# Nanobody replacements at a helix-and-loop surface of gacQ

The surface covered by the nanobody on gacQ, a Rho GTPase-activating protein from Dictyostelium discoideum, was formed by helices and their adjoining loops, and it mixed charged, polar and hydrophobic side chains. All structures and binding changes described here were computed rather than measured, and reflect how a predictive model judged each variant's interface.

Target sequence: GSLPFLFEEELPTILVQTIDYLQLFGLQTPGIFRENGSLASIQSYRSLYDNDKPVNFPPHEAHVVASLLKAYLRELKVPLCTFEHYDMFIACESIADEKVKVELLKKVIAHLPPFNRKVMKYIFSFLQKVVENSNVNKMTPDALSIVFLPTILRPQANTDLEILQFTVEDSKSTKTLMSSILLNYDEIF

Starting nanobody sequence: EVQLVESGGGLVQPGGSLRLSCAASGFNFEKQYAIHWVRRAPGKGEELVARIYPYFGSTYYADSVKGRFTISADISKNTAYLQMNSLRVEDTAVYYCARGYDEYIGDSTYSIFDHWGQGTLVTVSS

Predicted starting complex, target first:
Amino acid sequence: GSLPFLFEEELPTILVQTIDYLQLFGLQTPGIFRENGSLASIQSYRSLYDNDKPVNFPPHEAHVVASLLKAYLRELKVPLCTFEHYDMFIACESIADEKVKVELLKKVIAHLPPFNRKVMKYIFSFLQKVVENSNVNKMTPDALSIVFLPTILRPQANTDLEILQFTVEDSKSTKTLMSSILLNYDEIF
Amino acid sequence: EVQLVESGGGLVQPGGSLRLSCAASGFNFEKQYAIHWVRRAPGKGEELVARIYPYFGSTYYADSVKGRFTISADISKNTAYLQMNSLRVEDTAVYYCARGYDEYIGDSTYSIFDHWGQGTLVTVSS
């Protein structure tokens, strides 16, 4: 059985465009991913993507672009970490020994669908650069755990209100997963 | 342990001013969190009045208070403030300090709160 069901897929256009922009213009932006951009701007660009129209981000839109990236990830029908693996990720949080936690995280991530793992590797490589610039942008792994992790790890929810409710609940229980992955990126990926 | 303690409420005449304080402990005001002022008038739900990210300095104000209220923070004292000028009877409410952040979900912005203070009463009356 050598034929996988998964093909090498190109990364989604919105993902590549937002991350490329943020690598150029977002790494030095204080509060990146924590502060939202203008709601009107976010909605305008979202409409363009939804209608397959060309998108060109002007300079100084880092907060808008970061908001769009988070919205894209949050709105995937199946989150990047998948519903199937949600409980395993949550269980990793309760492991006190950091080395054991990292070993389990590596195994859980290895069991994700190959494309999901590829996308996670791409995103977390970028997030490492955000953390490397935290002296200016002030976004530590702990800060990203609060504002970014809910976009990729969530239980099944059917409404924006339920998504909000789970975001609050998960932020209380998943404080270290993001930092463990970011600080051990090379071991995990 | 995170604590938020409000003070500075009281009785004031219409057109008057008050300054509310929110003293925070158990977390570093500097780096991670927004501080919100939320009010609850008698018989009404909660209204987000203002929000500040102390380290970044960015602010938000509800339309009902723009131009009259100013939110600020003193990082060295780990304290946020709400300067309320030109007070009106409809500003009468219990004012709560809350820690959290704002998030874009669906097509709207929501405030997510993980810790609340006890509240301080502001009464605007002749």
């Amino acid at each position: 059985g050598s034929l996988p069901f998964l093909f090498e897929e190109e990364l989604p256009t919105i993902l590549v465009q937002t991350i490329d922009y943020l690598q150029l213009f977002g790494l030095q932006t204080p509060g990146i991913f924590r502060e939202n951009g203008s709601l009107a701007s976010i909605q305008s660009y979202r409409s363009l993507y939804d209608n397959d129209k060309p998108v060109n981000f002007p300079p100084h839109e880092a907060h808008v672009v970061a908001s769009l990236l988070k919205a894209y990830l949050r709105e995937l029908k199946v989150p990047l970490c998948t519903f199937e693996h949600y409980d395993m990720f949550i269980a990793c949080e309760s492991i006190a020994d950091e080395k054991v936690k990292v070993e389990l995280l590596k195994k859980v991530i290895a069991h994700l669908p190959p494309f999901n793992r590829k996308v996670m590797k791409y995103i977390f490589s970028f997030l490492q650069k955000v953390v490397e610039n935290s002296n200016v942008n002030k976004m530590t792994p702990d800060a990203l755990s609060i504002v970014f992790l809910p976009t990729i790890l969530r239980p099944q929810a059917n409404t924006d209100l339920e998504i909000l409710q789970f975001t609050v609940e998960d932020s209380k229980s998943t404080k270290t997963l993001m930092s463990s992955i970011l600080l051990n990126y090379d071991e995990i990926f | 342990e995170v604590q938020l303690v409000e003070s500075g409420g009281g009785l004031v005449q219409p057109g008057g001013s008050l300054r509310l304080s929110c003293a925070a402990s158990g977390f570093n005001f500097e780096k991670q969190y927004a501080i919100h002022w939320v009010r609850r008038a008698p018989g009404k739900g909660e209204e987000l009045v203002a929000r500040i990210y102390p380290y970044f300095g960015s602010t938000y104000y509800a339309d009902s208070v723009k131009g009259r209220f100013t939110i600020s923070a003193d990082i060295s004292k780990n304290t946020a403030y709400l300067q309320m000028n030109s007070l009106r009877v409809e500003d009468t409410a219990v004012y709560y300090c809350a820690r959290g952040y704002d998030e874009y979900i669906g097509d709207s912005t929501y405030s997510i709160f993980d810790h609340w203070g006890q509240g301080t009463l502001v009464t605007v009356s002749s």

Residues were numbered sequentially along each chain, not by an antibody scheme. Each round made one or two replacements in the binding loops (CDR1, CDR2 and CDR3) of the running best. The starting design could not be placed on the target with confidence.

## The CDR2 and CDR1 side of the interface

In round 1, F56E in CDR2 left the predicted hold on the target looser than that of the starting design. An aromatic ring became a carboxylate, but neither design had a reliable placement, so contacts could not explain the loss. The starting design remained the running best.

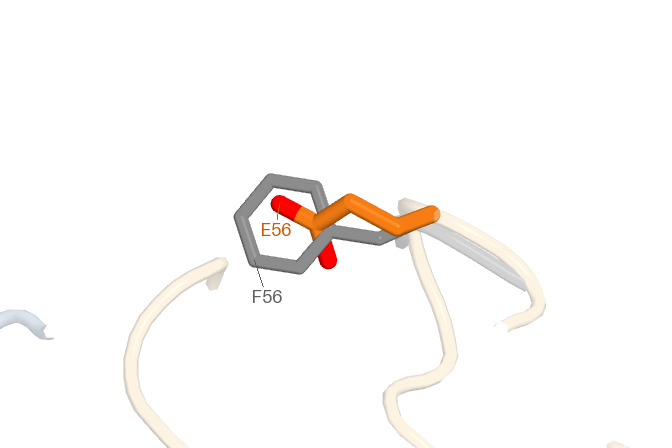
F56E is shown with the old binder laid onto the new pose, the old side chain gray and the new one orange; target residues, blue in close-ups, were too distant to draw. Each close-up shows one of several predicted models, with close polar atoms joined by dashes; only those that persist from model to model count as bonds in the text.

In round 2, F56M together with I105H in CDR3 seemed unfavorable to predicted binding. Methionine replaced the ring, and a polar histidine replaced a branched hydrocarbon. The placement stayed uncertain, the two effects could not be separated, and neither replacement was kept.

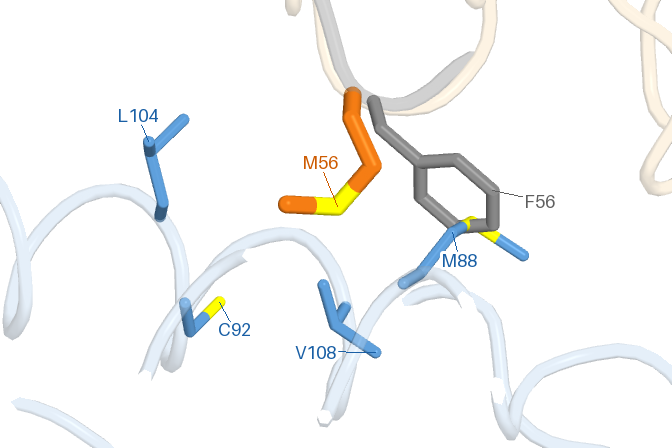
F56M is shown near target Met88, Cys92, Leu104 and Val108, with the old binder laid onto the new pose.

In round 3, the variant combining Q32S in CDR1 with F56W was predicted to bind more strongly than the running best. The nanobody now took a well-defined position. Its Ser32 lay against target Arg34, hydrogen-bonded to that residue through its own backbone, and also bonded to the backbone of target Lys138. Binder Trp56 rested on target Pro30, Gly31, Arg34 and Lys138 and hydrogen-bonded to Glu35.

Tryptophan offers both a broad ring and an NH donor, which plausibly suited a proline-glycine patch beside an acid, while the small serine may have let CDR1 approach closely. Neither could be credited alone, and both were carried forward.

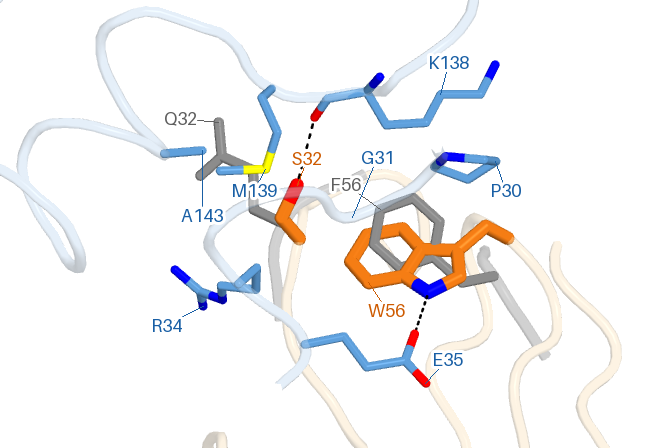
F56W and Q32S are shown with target Pro30, Gly31, Arg34, Glu35 and Lys138.

## CDR3 and the target helices

In round 4, E103W gave a nanobody predicted to bind far more loosely. Binder Glu103 had formed salt bridges with target Lys70 and Arg74 and had packed against the latter. With tryptophan there, no dependable placement remained, probably because a bulky neutral ring could not pair with those positive charges. Glu103 was retained.

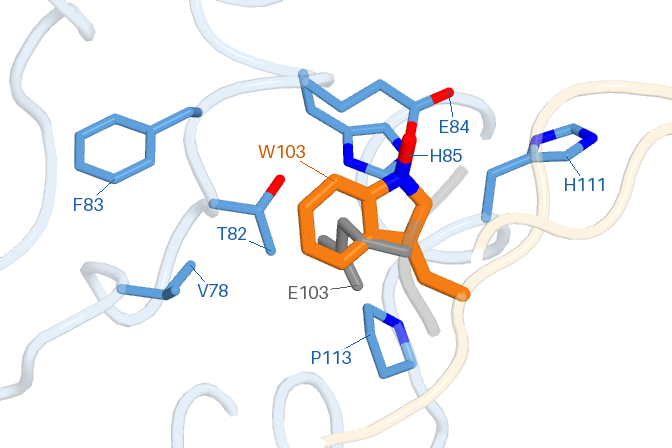
E103W is shown near target Phe83, Glu84, His85 and His111, with the old binder laid onto the new pose.

In round 5, the model's output for T109V was slightly impaired binding. Threonine and the similarly sized valine both only grazed target Asn36 and Leu39. Elsewhere, binder Tyr55 gained a hydrogen bond to target Lys138, while binder Trp56 and Tyr101 lost their packing on target Arg34, among other shifts. These mixed changes offered no clear cause, and Thr109 stayed.

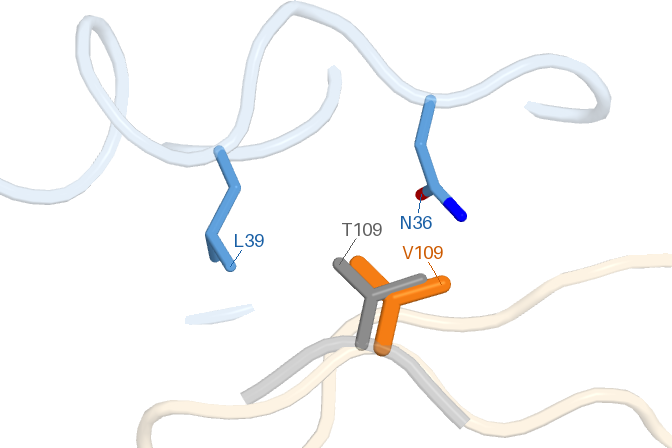
T109V is shown with target Asn36 and Leu39.

## Around the target's Arg34 loop

In round 6, the binder was changed by S32Q and D102G, and a large predicted impairment followed. Binder Ser32 had engaged target Arg34 and Lys138, and the backbone of binder Asp102 had hydrogen-bonded to target Asn36. The variant had no settled position. Glutamine may have crowded the site, or glycine may have made CDR3 too flexible. Both replacements were dropped.

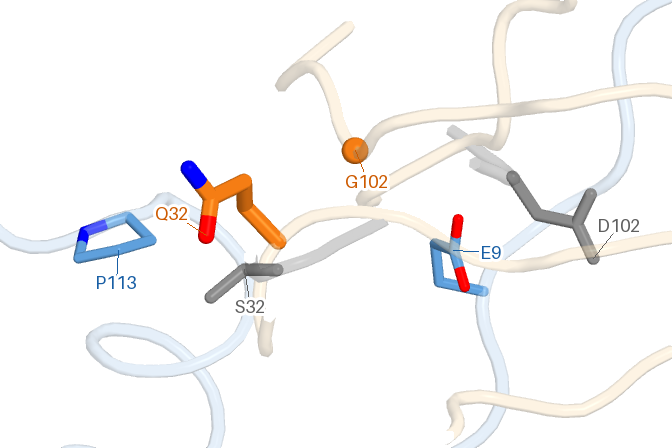
S32Q and D102G are shown with target Glu9 and Pro113, with the old binder laid onto the new pose.

In round 7, S32Q with Y33N left the modelled hold far looser than that of the running best. The ring of binder Tyr33 had leaned on target Ile146, a hydrophobic contact that asparagine would make poorly, and the placement again became uncertain. The recurrence of S32Q cast suspicion on glutamine, although it was never tested alone. Ser32 and Tyr33 were kept.

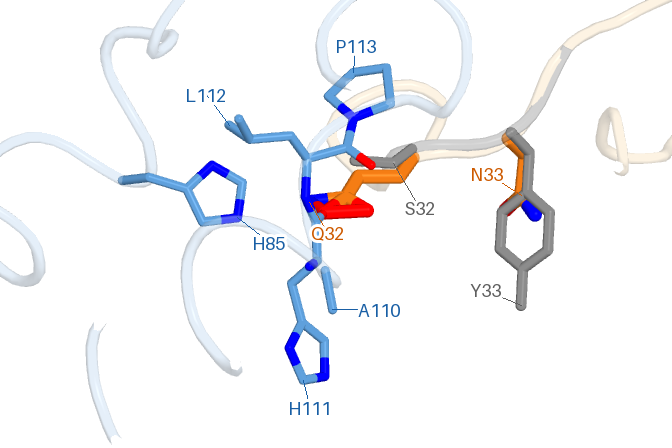
S32Q and Y33N are shown with target His85, His111, Leu112 and Pro113, with the old binder laid onto the new pose.

In round 8, Y53T in CDR2 seemed strongly unfavorable to computed binding. Binder Tyr53 had packed against target Arg34 and Glu35 and hydrogen-bonded to the Arg34 backbone, whereas the variant could not be reliably positioned. Threonine also carries a hydroxyl, but it presumably lacked the reach and flat surface of the ring. Tyr53 remained.

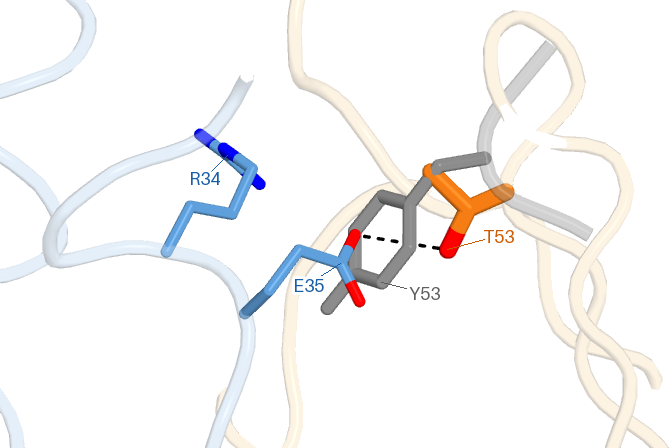
Y53T is shown with target Arg34 and Glu35.

## CDR3 beside target Leu39

In round 9, the Y104L variant was predicted to bind far more strongly than the running best. Binder Tyr104 had contacted target Leu39, Ile42 and Ala71 and hydrogen-bonded to Arg46. Leucine instead sat against target Asn36 and Leu39, preserving the bond from its backbone to Arg74.

CDR2 also adjusted: binder Tyr55 came onto target Pro30, while binder Tyr53 and Trp56 gave up some contacts, including the Tyr53 hydrogen bond. The smaller aliphatic side chain may have seated CDR3 more comfortably, though the contacts alone did not explain so large a gain. Y104L was carried forward.

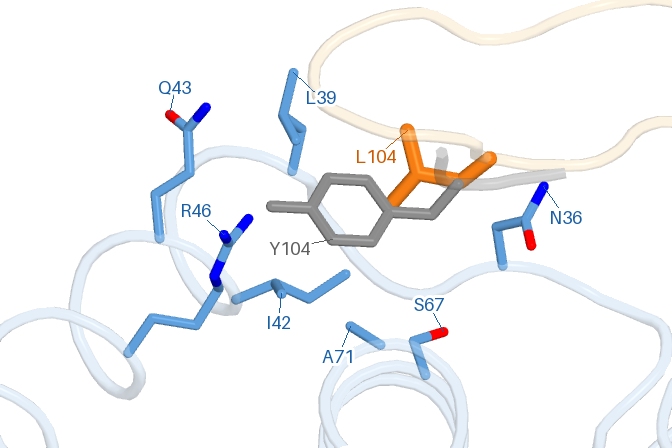
Y104L is shown with target Asn36, Leu39, Ile42, Arg46 and Ala71.

In round 10, G106N produced a binder expected to hold the target far more loosely. Binder Gly106 had only brushed target Leu39, Arg46 and Asp160, yet the variant lacked any trustworthy placement. The loop may have needed glycine's backbone freedom, or had no room for a side chain. Gly106 was retained.

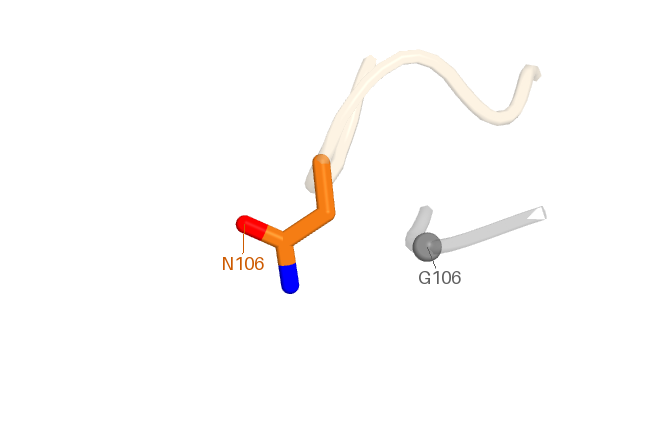
G106N is shown with the old binder laid onto the new pose and no target residue near enough to draw.

## CDR1 and CDR2 near target Lys138 and Arg34

In round 11, the model returned essentially unaltered binding for K31H. Neither lysine nor histidine at this CDR1 position touched the target consistently. Relative to the running best, binder Ser32 gained hydrogen bonds to target Arg34 and the Lys138 backbone, and binder Tyr33 gained packing on target Ile146, without net benefit. The replacement was not adopted.

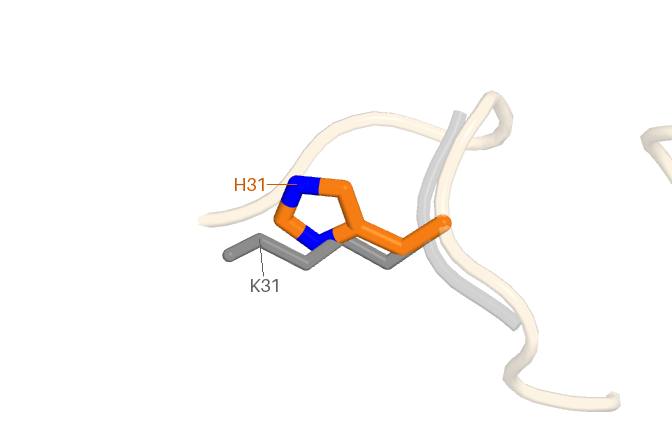
K31H is shown with no target residue near enough to draw.

In round 12, the binder was changed by K31S, and a large predicted enhancement followed. Unlike the lysine, Ser31 lightly touched target Lys138. Binder Tyr55 gained a hydrogen bond to the backbone of target Val136, and binder Ser32 gained the same bonds as in round 11, so the Ser32 bonds alone could not explain the result. A side chain shorter than lysine or histidine may have let the loops settle closer. K31S was carried forward.

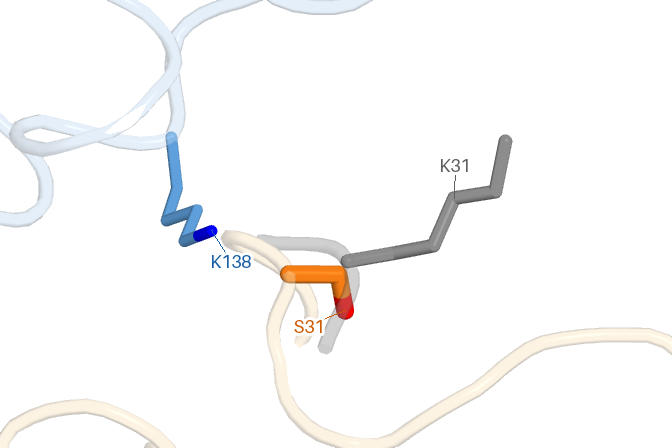
K31S is shown with target Lys138.

In round 13, S31D left the predicted hold about as it was. Aspartate, like serine, only skimmed target Lys138 and formed no salt bridge, while binder Tyr33 gained packing on target Arg34 and Ile146. Small size therefore seemed to matter more here than charge. Ser31 stayed.

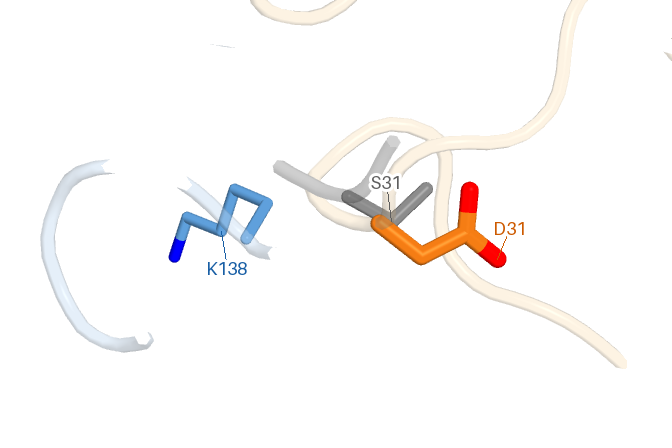
S31D is shown with target Lys138.

In round 14, Y53Q appeared highly unfavorable to modelled binding. Binder Tyr53 had rested on target Arg34, whereas glutamine made no lasting contact. Binder Ser32 lost its bond to the target Lys138 backbone, and neither its new packing on Arg34 nor a salt bridge from binder Arg51 to target Glu35 compensated. Together with round 8, this suggested a need for a ring against the arginine, and Tyr53 was kept.

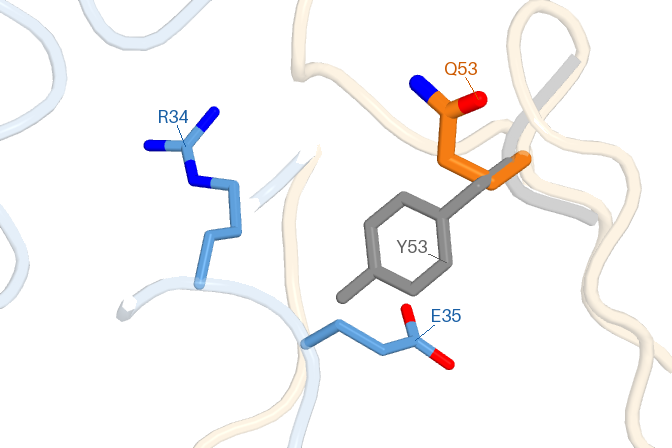
Y53Q is shown with target Arg34 and Glu35.

## The interface as a whole

The overall best design came from round 12 and carried K31S, Q32S, F56W and Y104L. It had a confidently modelled interface and was predicted to bind far more strongly than the starting design.

Final nanobody sequence: EVQLVESGGGLVQPGGSLRLSCAASGFNFESSYAIHWVRRAPGKGEELVARIYPYWGSTYYADSVKGRFTISADISKNTAYLQMNSLRVEDTAVYYCARGYDELIGDSTYSIFDHWGQGTLVTVSS

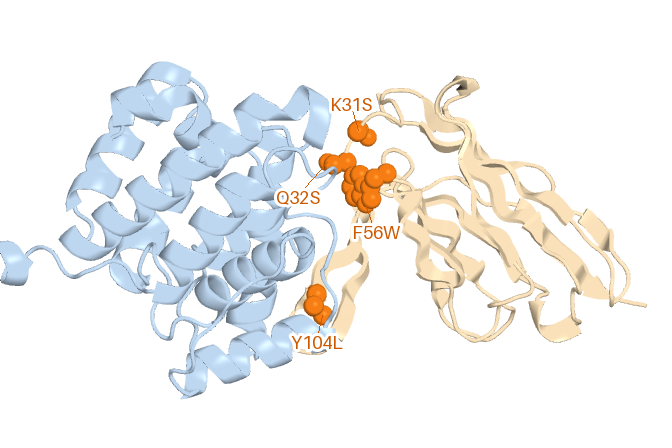
The final complex is shown with the target pale blue, the binder pale orange and the side chains that differ from the start as orange spheres.

Around target Pro30 to Glu35 and Lys138, the predictions favored aromatic side chains in CDR2 and small ones in CDR1. On the binder, this meant tyrosine at 53, a short serine or aspartate at 31, and Ser32 with Trp56, whose benefit was seen only as a pair. Binder Tyr55 added packing there, and binder Tyr101 covered target Arg34, Ile146 and Val147, though neither was varied.

Along the target helices, the predictions favored an acid at binder position 103 facing target Lys70 and Arg74, leucine over tyrosine at 104 against target Leu39, and glycine at 106, with a slight preference for threonine over valine at 109. They weighed most heavily against replacing the acid at 103 with a bulky neutral ring, exchanging the ring at 53 for a smaller polar group, placing asparagine at 106, and either combination that returned glutamine to 32.